Scientist: How does a nanobody grip a surface where acidic and basic side chains lie among hydrophobic ones? That is the problem on these helices, strands and loops of human Elongator complex protein 6 (ELP6).

The target sequence is: MFVELNNLLNTTPDRAEQGKLTLLCDAKTDGSFLVHHFLSFYLKANCKVCFVALIQSFSHYSIVGQKLGVSLTMARERGQLVFLEGLKSAVDVVFQAQKEPHPLQFLREANAGNLKPLFEFVREALKPVDSGEARWTYPVLLVDDLSVLLSLGMGAVAVLDFIHYCRATVCWELKGNMVVLVHDSGDAEDEENDILLNGLSHQSHLILRAEGLATGFCRDVHGQLRILWRRPSQPAVHRDQSFTYQYKIQDKSVSFFAKGMSPAVL

The starting nanobody is: QVQLVESGGGLVQAGGSLRLSCAASGRTFSRYAMAWFRRAPGKEREFVAAISRSGGITFYTDSVKGRFTISRDHAKNTVSLQMNSLRPEDTAVYYCAADTSGFYLVEPDEYDYWGQGTRVTVSA

Co-folded model of the target and the binder:
Amino acid sequence: MFVELNNLLNTTPDRAEQGKLTLLCDAKTDGSFLVHHFLSFYLKANCKVCFVALIQSFSHYSIVGQKLGVSLTMARERGQLVFLEGLKSAVDVVFQAQKEPHPLQFLREANAGNLKPLFEFVREALKPVDSGEARWTYPVLLVDDLSVLLSLGMGAVAVLDFIHYCRATVCWELKGNMVVLVHDSGDAEDEENDILLNGLSHQSHLILRAEGLATGFCRDVHGQLRILWRRPSQPAVHRDQSFTYQYKIQDKSVSFFAKGMSPAVL
Amino acid sequence: QVQLVESGGGLVQAGGSLRLSCAASGRTFSRYAMAWFRRAPGKEREFVAAISRSGGITFYTDSVKGRFTISRDHAKNTVSLQMNSLRPEDTAVYYCAADTSGFYLVEPDEYDYWGQGTRVTVSA
Repeated sequence: MFVELNNLLNTTPDRAEQGKLTLLCDAKTDGSFLVHHFLSFYLKANCKVCFVALIQSFSHYSIVGQKLGVSLTMARERGQLVFLEGLKSAVDVVFQAQKEPHPLQFLREANAGNLKPLFEFVREALKPVDSGEARWTYPVLLVDDLSVLLSLGMGAVAVLDFIHYCRATVCWELKGNMVVLVHDSGDAEDEENDILLNGLSHQSHLILRAEGLATGFCRDVHGQLRILWRRPSQPAVHRDQSFTYQYKIQDKSVSFFAKGMSPAVL
Repeated sequence: QVQLVESGGGLVQAGGSLRLSCAASGRTFSRYAMAWFRRAPGKEREFVAAISRSGGITFYTDSVKGRFTISRDHAKNTVSLQMNSLRPEDTAVYYCAADTSGFYLVEPDEYDYWGQGTRVTVSA
């Protein structure tokens, strides 16, 4: 996990709020460092984690996790981490001789609108253990990333329904947390992307937006992070809080700078 | 960069209607989420309504839901606010705003471009 990001979010693994959806989004940059942060954060919080990785391999997350001080191999072996590897599972699902139920069976269907098997996988992975193994602090769902579902032909409404069911189960019923990544295409003609982003933002209490710089890539500054605390209106609250920082990604850390205090852009 | 000019404000009796318009300059209008804010005398700016860059999604503050309608016209580069069943507490200067990130939400600090405002007065 990135210590400087925890400082900006005023949180630690032992003090994190529960029952919340966090929206991660990126525009004109790669925001995946935020996914790695929350994965390592919740593993260090001793949470039960279900991770739906729709593009990147287990090996990819394991390499980065090791740099952040977590062993994904050990977490999976001890039953803390349930990992769904989308690309590997897609090969298995497509070439399966018998049509057995699969969380990703929508990859075989001409109408890819049915996410119920994926929801049932998440629910099963995070359900309380009926034996005396209440070892986990709370359940967490991570999804990297929901934009892949749109690219595969799912409608934004179907994806939002899936997230609503997950939120009702994971956040409300089980008092756990969710973190989801969505890519912002920045295209007004991409209505499905617009519907998905705005629909998720309505459900989220925290939004982290990684944005590319107007000047493009710079050696000392990799992008801009907007932190938006959404509070469903507290009476008299004018203070929904929005903060913006520039950031630089390093091998084991991310540095954050107040806007106007960043390194020179050269 | 975009310049925003509001129009359509005025004096109206309670229960009446007004339609505000915001004309935007610039070929990139379609890339912005658009919003209306208002400032009552002695108060801070408050969110009224927002519309996504596609126009497919709208958001309203609770006090105006069902009475106000935001819309946009990409061909004319305009955003409109239809205000029905007006109340004296709707009296304010109304501002049009554009958000460069373009994708949602309604915090004033998320909006980079602002119009000069149009006054709406609702008499009892």

Colleague: Every structure and binding outcome here is computed, and none has been checked by experiment. Numbering runs sequentially along each chain, without an antibody scheme. Each round mutates the best design so far, the parent.

Scientist: The first round makes I57S in CDR2, with D99S and T100P in CDR3. The starting nanobody has no reliable pose, so no contacts to go by. Do these mutations improve predicted recognition?

Colleague: No, predicted recognition is just as poor. There is still no interface to interpret, and the starting design remains the parent.

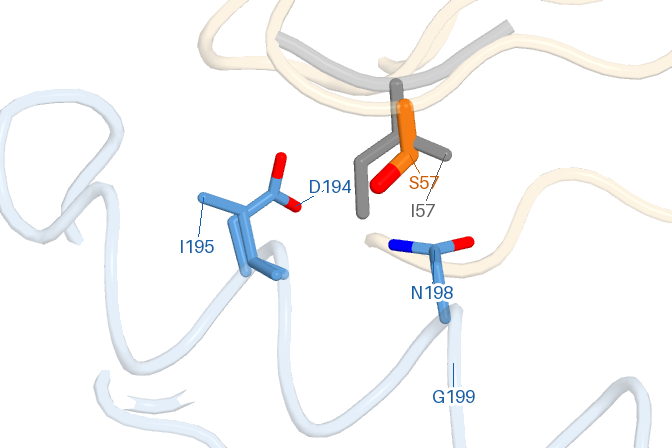
I57S is shown with the old side chain gray, the new one orange, and target Asp194, Ile195, Asn198 and Gly199 blue. Only one of the repeated predictions is pictured each time, with dashes for its possible hydrogen bonds; some don't hold up in repeat predictions, and the text doesn't count them.

Scientist: From that same undocked start, is I57Y an upgrade or a downgrade?

Colleague: A large predicted upgrade, and the new parent. The nanobody now docks, with its Tyr57 against target Asn198 and Gly199. Glycine leaves an open patch on a helix, which a flat ring probably covers well.

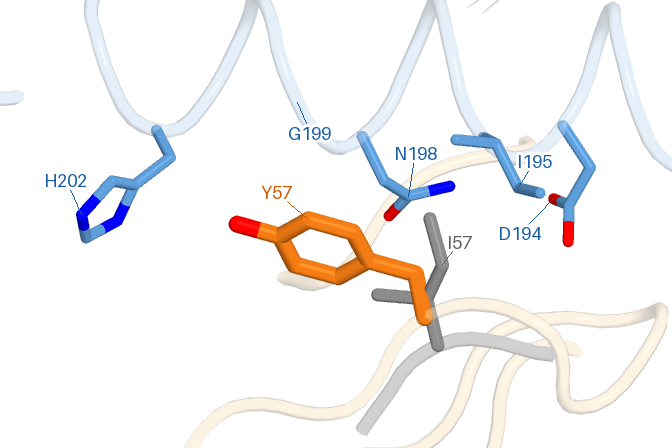
I57Y is shown beside target Ile195, Asn198, Gly199 and His202.

Scientist: Next come S101D and V106K in CDR3. Ser101 makes a backbone hydrogen bond to target Arg209, while Val106 grazes target Arg230 and Asp240. I can only afford variants that improve binding. Does this qualify?

Colleague: It doesn't; predicted binding falls sharply, and no dependable pose remains. New charges may fit badly among the target's own, but either mutation could be responsible.

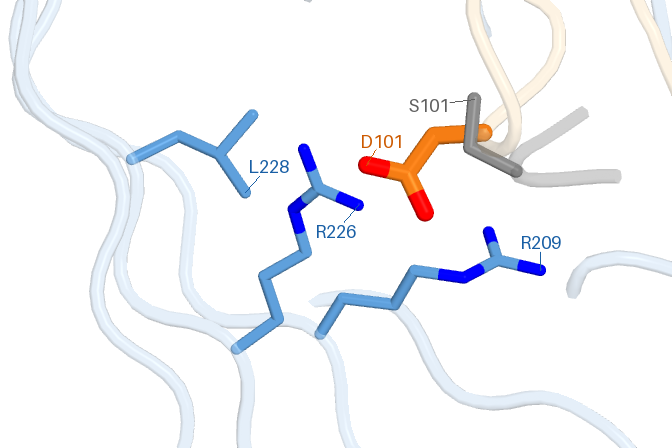
S101D is shown with target Arg209, Arg226 and Leu228.

Scientist: Take R31S and Y57W. Arg31 in CDR1 sits near another positive charge, target Lys28, and Tyr57 covers target Asn198 and Gly199. Is this a stronger binder than the parent?

Colleague: No, it is predicted to be far weaker, with no settled pose. Removing a repulsion should be harmless, so I suspect tryptophan is too bulky for the helix patch, though it isn't tested alone.

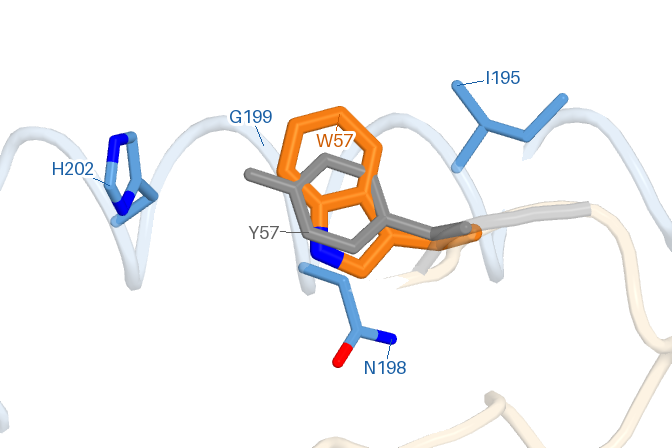
Y57W is shown with target Ile195, Asn198, Gly199 and His202.

Scientist: What about S101T, V106T and E107S? Ser101 bonds to target Arg209, Val106 skims target Arg230 and Asp240, and Glu107 presses against that same aspartate. Does recognition improve?

Colleague: Yes, modelled recognition improves, and all three carry forward. Thr101 keeps the backbone bond and rests on target Arg209 and Arg226. Thr106 meets target Pro235 and hydrogen-bonds to target Asp240. Ser107 lies against target Arg239 and Asp240, bonding to the latter's backbone. Trading repulsion between acids for hydrogen bonds plausibly helps, although the credit belongs to the set.

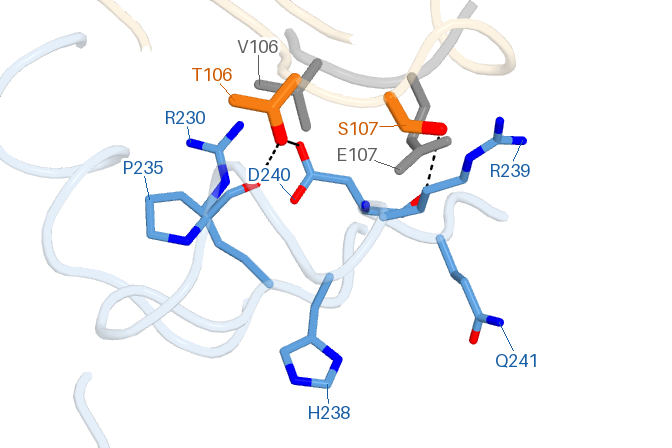
E107S and V106T are shown with target Arg230, Pro235, Arg239 and Asp240.

Scientist: Now T101S and Y104W. Thr101 touches target Arg209 and Arg226. Tyr104 makes backbone bonds to target Asn198 and Arg230, and both leans on and hydrogen-bonds to target His202. Upgrade or downgrade?

Colleague: A predicted downgrade. Trp104 contacts target Asn198 and His202, but the bonds to target His202 and Arg230 vanish, and Ser101 loses threonine's packing. Either loss might account for it.

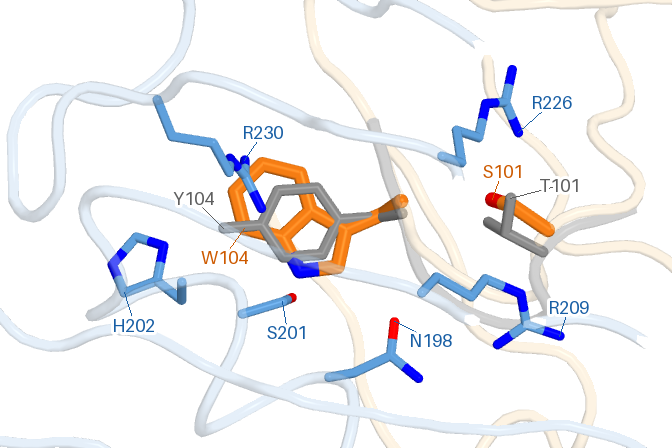
Y104W and T101S are shown with target Asn198, His202, Arg209, Arg226 and Arg230.

Scientist: This round combines R53E, Y57T, G102L, S107K and E110N. Arg53 forms salt bridges with target Asp184 and Asp194, and Glu110 with target Arg226. Tyr57 and Gly102 engage target Asn198, and Ser107 target Asp240. Does it earn a place in my budget?

Colleague: It doesn't; expected binding drops steeply, and the placement becomes unreliable. Putting an acid opposite the target's aspartates and neutralizing Glu110 both look costly, but so many mutations cannot be disentangled.

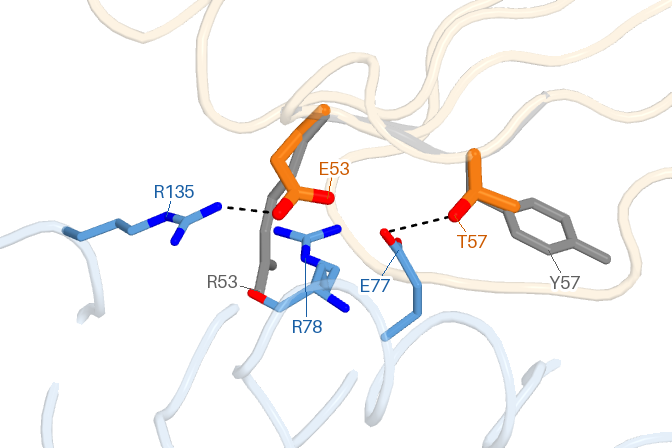
R53E and Y57T are shown with the old binder laid onto the new pose, near target Glu77, Arg78 and Arg135.

Scientist: Consider A33V, K65E, T101S, F103W and L105M. Ala33 in CDR1 and framework Lys65 make no lasting contact. Thr101 touches target Arg209 and Arg226, Phe103 rests on target Asn198, Ser201 and Ile207, and Leu105 brushes the surface around target Leu228. Is this stronger than the parent?

Colleague: Yes, it is computed to be stronger and becomes the parent. Trp103 keeps phenylalanine's contacts and adds target Cys25, Leu197, Arg209 and Leu228. Met105 still only brushes the surface, Val33 and Glu65 stay clear, and Ser101 keeps just its backbone bond. Fuller packing between helix and strands is a likely contributor, though nothing isolates it.

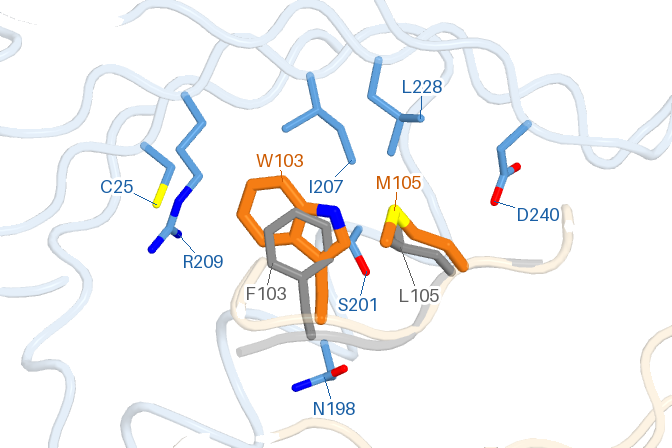
F103W and L105M are shown with target Cys25, Ser201, Ile207, Arg209 and Leu228.

Scientist: Next are R27F and S30R in CDR1, with W103Y. Arg27 has no stable partner, Ser30 grazes target Ala188, and Trp103 fills the pocket around target Ile207. Is recognition improved?

Colleague: No, predicted recognition is about the same, so the parent stays. Tyr103 keeps most pocket contacts and Arg30 settles on target Ala188, while binder Ser107 loses its packing. Gains and losses may cancel.

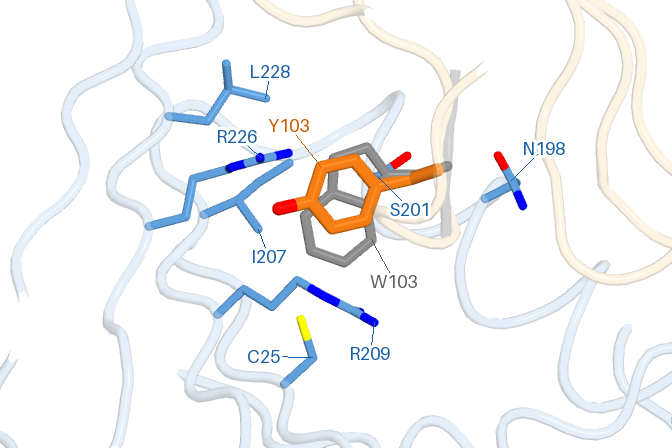
W103Y is shown with target Cys25, Ser201, Ile207, Arg209 and Leu228.

Scientist: W103F and M105F change that pocket tryptophan and the methionine lightly touching target Arg226, Leu228, Arg230 and Asp240. Is that an upgrade or a downgrade?

Colleague: A large predicted downgrade, without a credible pose. Earlier parents dock with Phe103, so I suspect the rigid ring at binder position 105, or the combination.

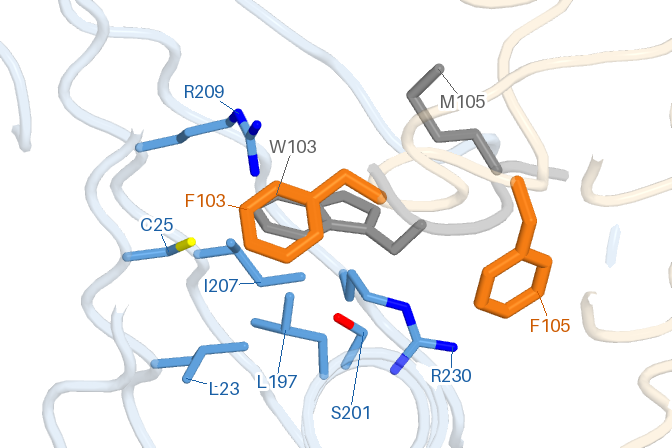
W103F and M105F are shown with target Cys25, Leu197, Ile207, Arg209 and Arg230.

Scientist: Then R27F, T100Y and W103F. Neither Arg27 nor Thr100 holds a steady contact, while Trp103 occupies the pocket. If I pay only for better binding, does this qualify?

Colleague: It doesn't; computed binding is far lower, and docking is uncertain. A smaller pocket ring may contribute, but the contacts don't explain so large a fall.

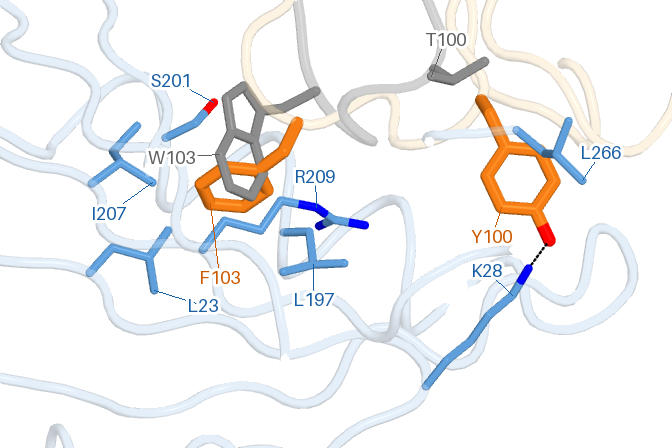
W103F and T100Y are shown with target Lys28, Leu197, Ile207 and Arg209.

Scientist: And R31Y with T100Y and W103F? In this parent Arg31, like Thr100, has no regular partner, and Trp103 is still in the pocket. Is the variant stronger?

Colleague: No, it is predicted to be roughly equivalent, and the parent stays. Phe103 reaches less of the pocket, but Tyr31 meets target Ala188 and binder Asp109 gains a salt bridge to target Arg239. These may compensate, though the contrast with the previous round is hard to explain.

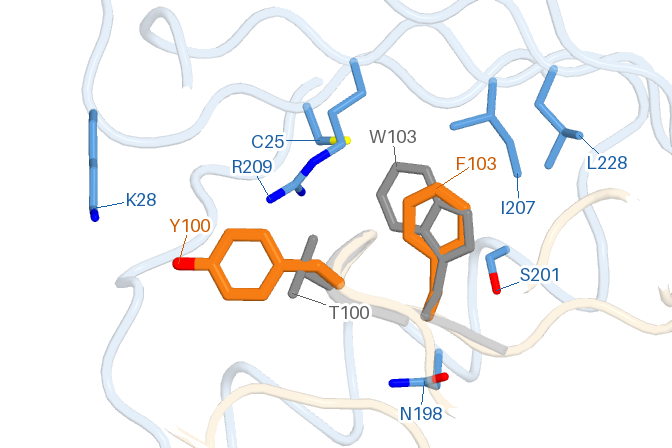
W103F and T100Y are shown with target Lys28, Asn198, Ser201, Ile207 and Arg209.

Scientist: Now F59H and W103Y. Phe59 in CDR2 lies against target His202, and Trp103 spans the pocket, including target Leu197, Ile207 and Leu228. Do they confer better recognition?

Colleague: Yes, predicted recognition improves, making this the parent. Tyr103 retains those hydrophobic partners plus target Ser201 and Arg209, while His59 only grazes target His202. The contacts don't explain the gain. W103Y comes out level with its earlier companions, which hints at a role for His59 without establishing it.

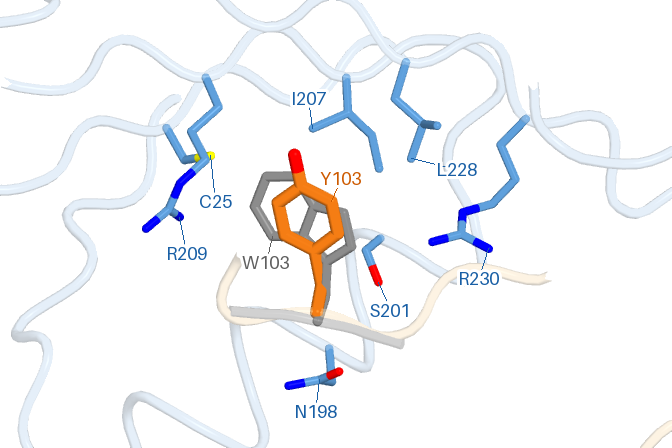
W103Y is shown among target Ser201, Ile207, Arg209, Leu228 and Arg230.

Scientist: What of G56K and Y104D? Gly56 skims target Glu191, Asp194 and Ile195, and Tyr104 bonds to target Asn198, His202 and Arg230. A step up or down?

Colleague: A long step down in modelled binding, with no trustworthy pose. Aspartate cannot reproduce the ring's packing, and lysine may crowd the target helix despite the acids nearby. Either could be enough.

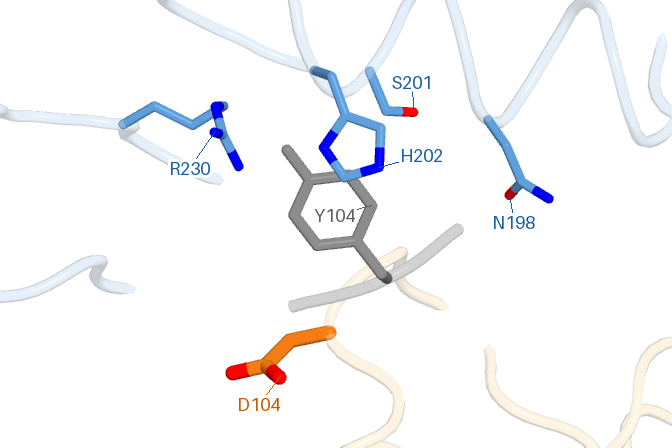
Y104D is shown with target Asn198, Ser201, His202 and Arg230.

Scientist: Here are R27F, S30R and T100Y. Arg27 has no lasting contact, Ser30 brushes target Ala188, and Thr100 just reaches target Arg209. Does this merit my budget?

Colleague: It doesn't; predicted binding goes down. Phe27 finds no partner, Arg30 rests on target Ala188, and Tyr100 grazes target Lys28 instead. These light contacts give no clear cause.

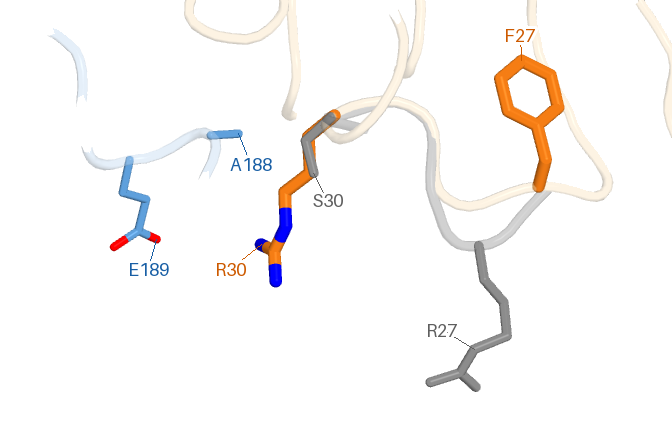
S30R and R27F are shown with target Ala188 and Glu189.

Scientist: Suppose only R27F and S30R are made, again replacing the unengaged arginine and the serine beside target Ala188. Is that stronger than the parent?

Colleague: No, expected binding is about equal, and the parent stays. Arg30 touches target Ala188 and forms a salt bridge with target Glu189, perhaps too exposed to water to help. The comparison points to T100Y as the previous round's liability, at least in this background.

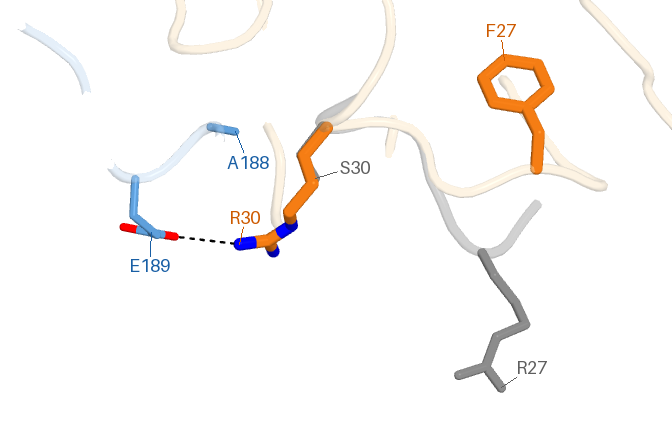
S30R and R27F are shown near target Ala188 and Glu189.

Scientist: Take S54Y, Y57L and M105V. Ser54 nestles against target Glu191 and hydrogen-bonds to target Asp194, Tyr57 covers target Asn198 and Gly199, and Met105 now rests on target Arg226. Does recognition improve?

Colleague: No, predicted recognition worsens greatly, and no convincing pose survives. Tyrosine probably cannot fit serine's close bonding arrangement, and leucine lacks a flat ring, but their effects and valine's cannot be separated.

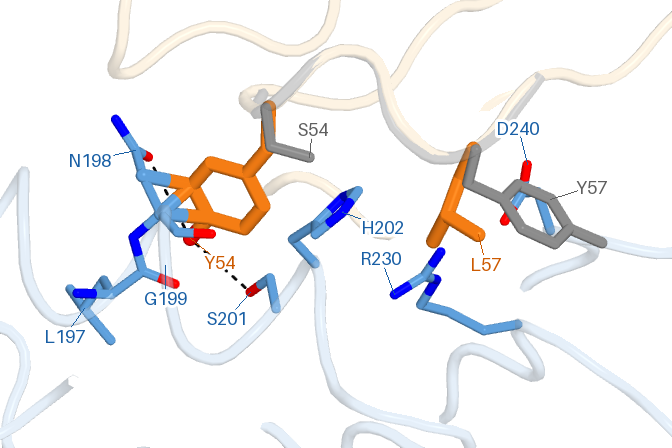
S54Y and Y57L are shown with the old binder laid onto the new pose, near target Asn198, Gly199, His202 and Arg230.

Scientist: Which design is best overall?

Colleague: The parent from round thirteen, predicted to bind far better than the start. Relative to the start, it carries A33V, I57Y, F59H, K65E, F103Y, L105M, V106T and E107S.

Its sequence is: QVQLVESGGGLVQAGGSLRLSCAASGRTFSRYVMAWFRRAPGKEREFVAAISRSGGYTHYTDSVEGRFTISRDHAKNTVSLQMNSLRPEDTAVYYCAADTSGYYMTSPDEYDYWGQGTRVTVSA

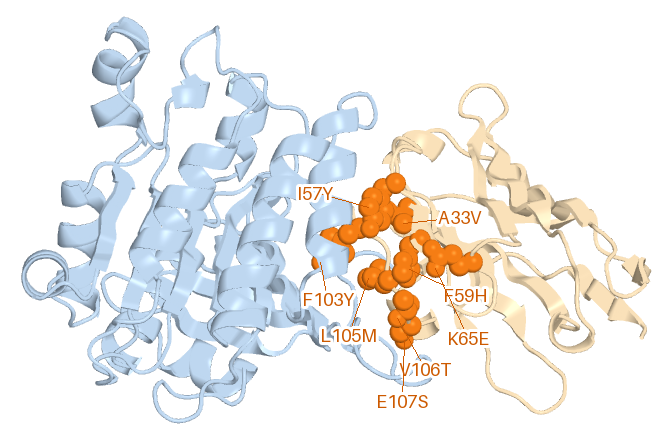
The final complex is shown with the target pale blue, the binder pale orange, and side chains that differ from the start as orange spheres.

Scientist: What does this target want from a binder?

Colleague: In CDR2, the predictions favor Tyr57 over target Asn198 and Gly199, the only gain traced to a single mutation. Nearby, the small, polar Ser52 and Ser54 and the positive Arg53 all engage target Asp194.

In CDR3, they favor an aromatic at 103, with tyrosine or tryptophan reaching more of the pocket than phenylalanine, and Tyr104 against target His202. Ser101 and Gly102 supply backbone bonds, and flexible Met105 is accommodated. Small hydroxyl side chains at 106 and 107 suit target Asp240, while the binder's Asp99 and Glu110 pair with target Arg226.

The warnings are less certain because they come from combined mutations. The predictions disfavor variants that break the salt bridges of Arg53 and Glu110, replace Tyr57 or Tyr104, add bulk at binder positions 54, 56 or 102, put a ring at 105, or add charges at 101 and 106. Extra CDR1 contacts around target Ala188 bring no predicted gain.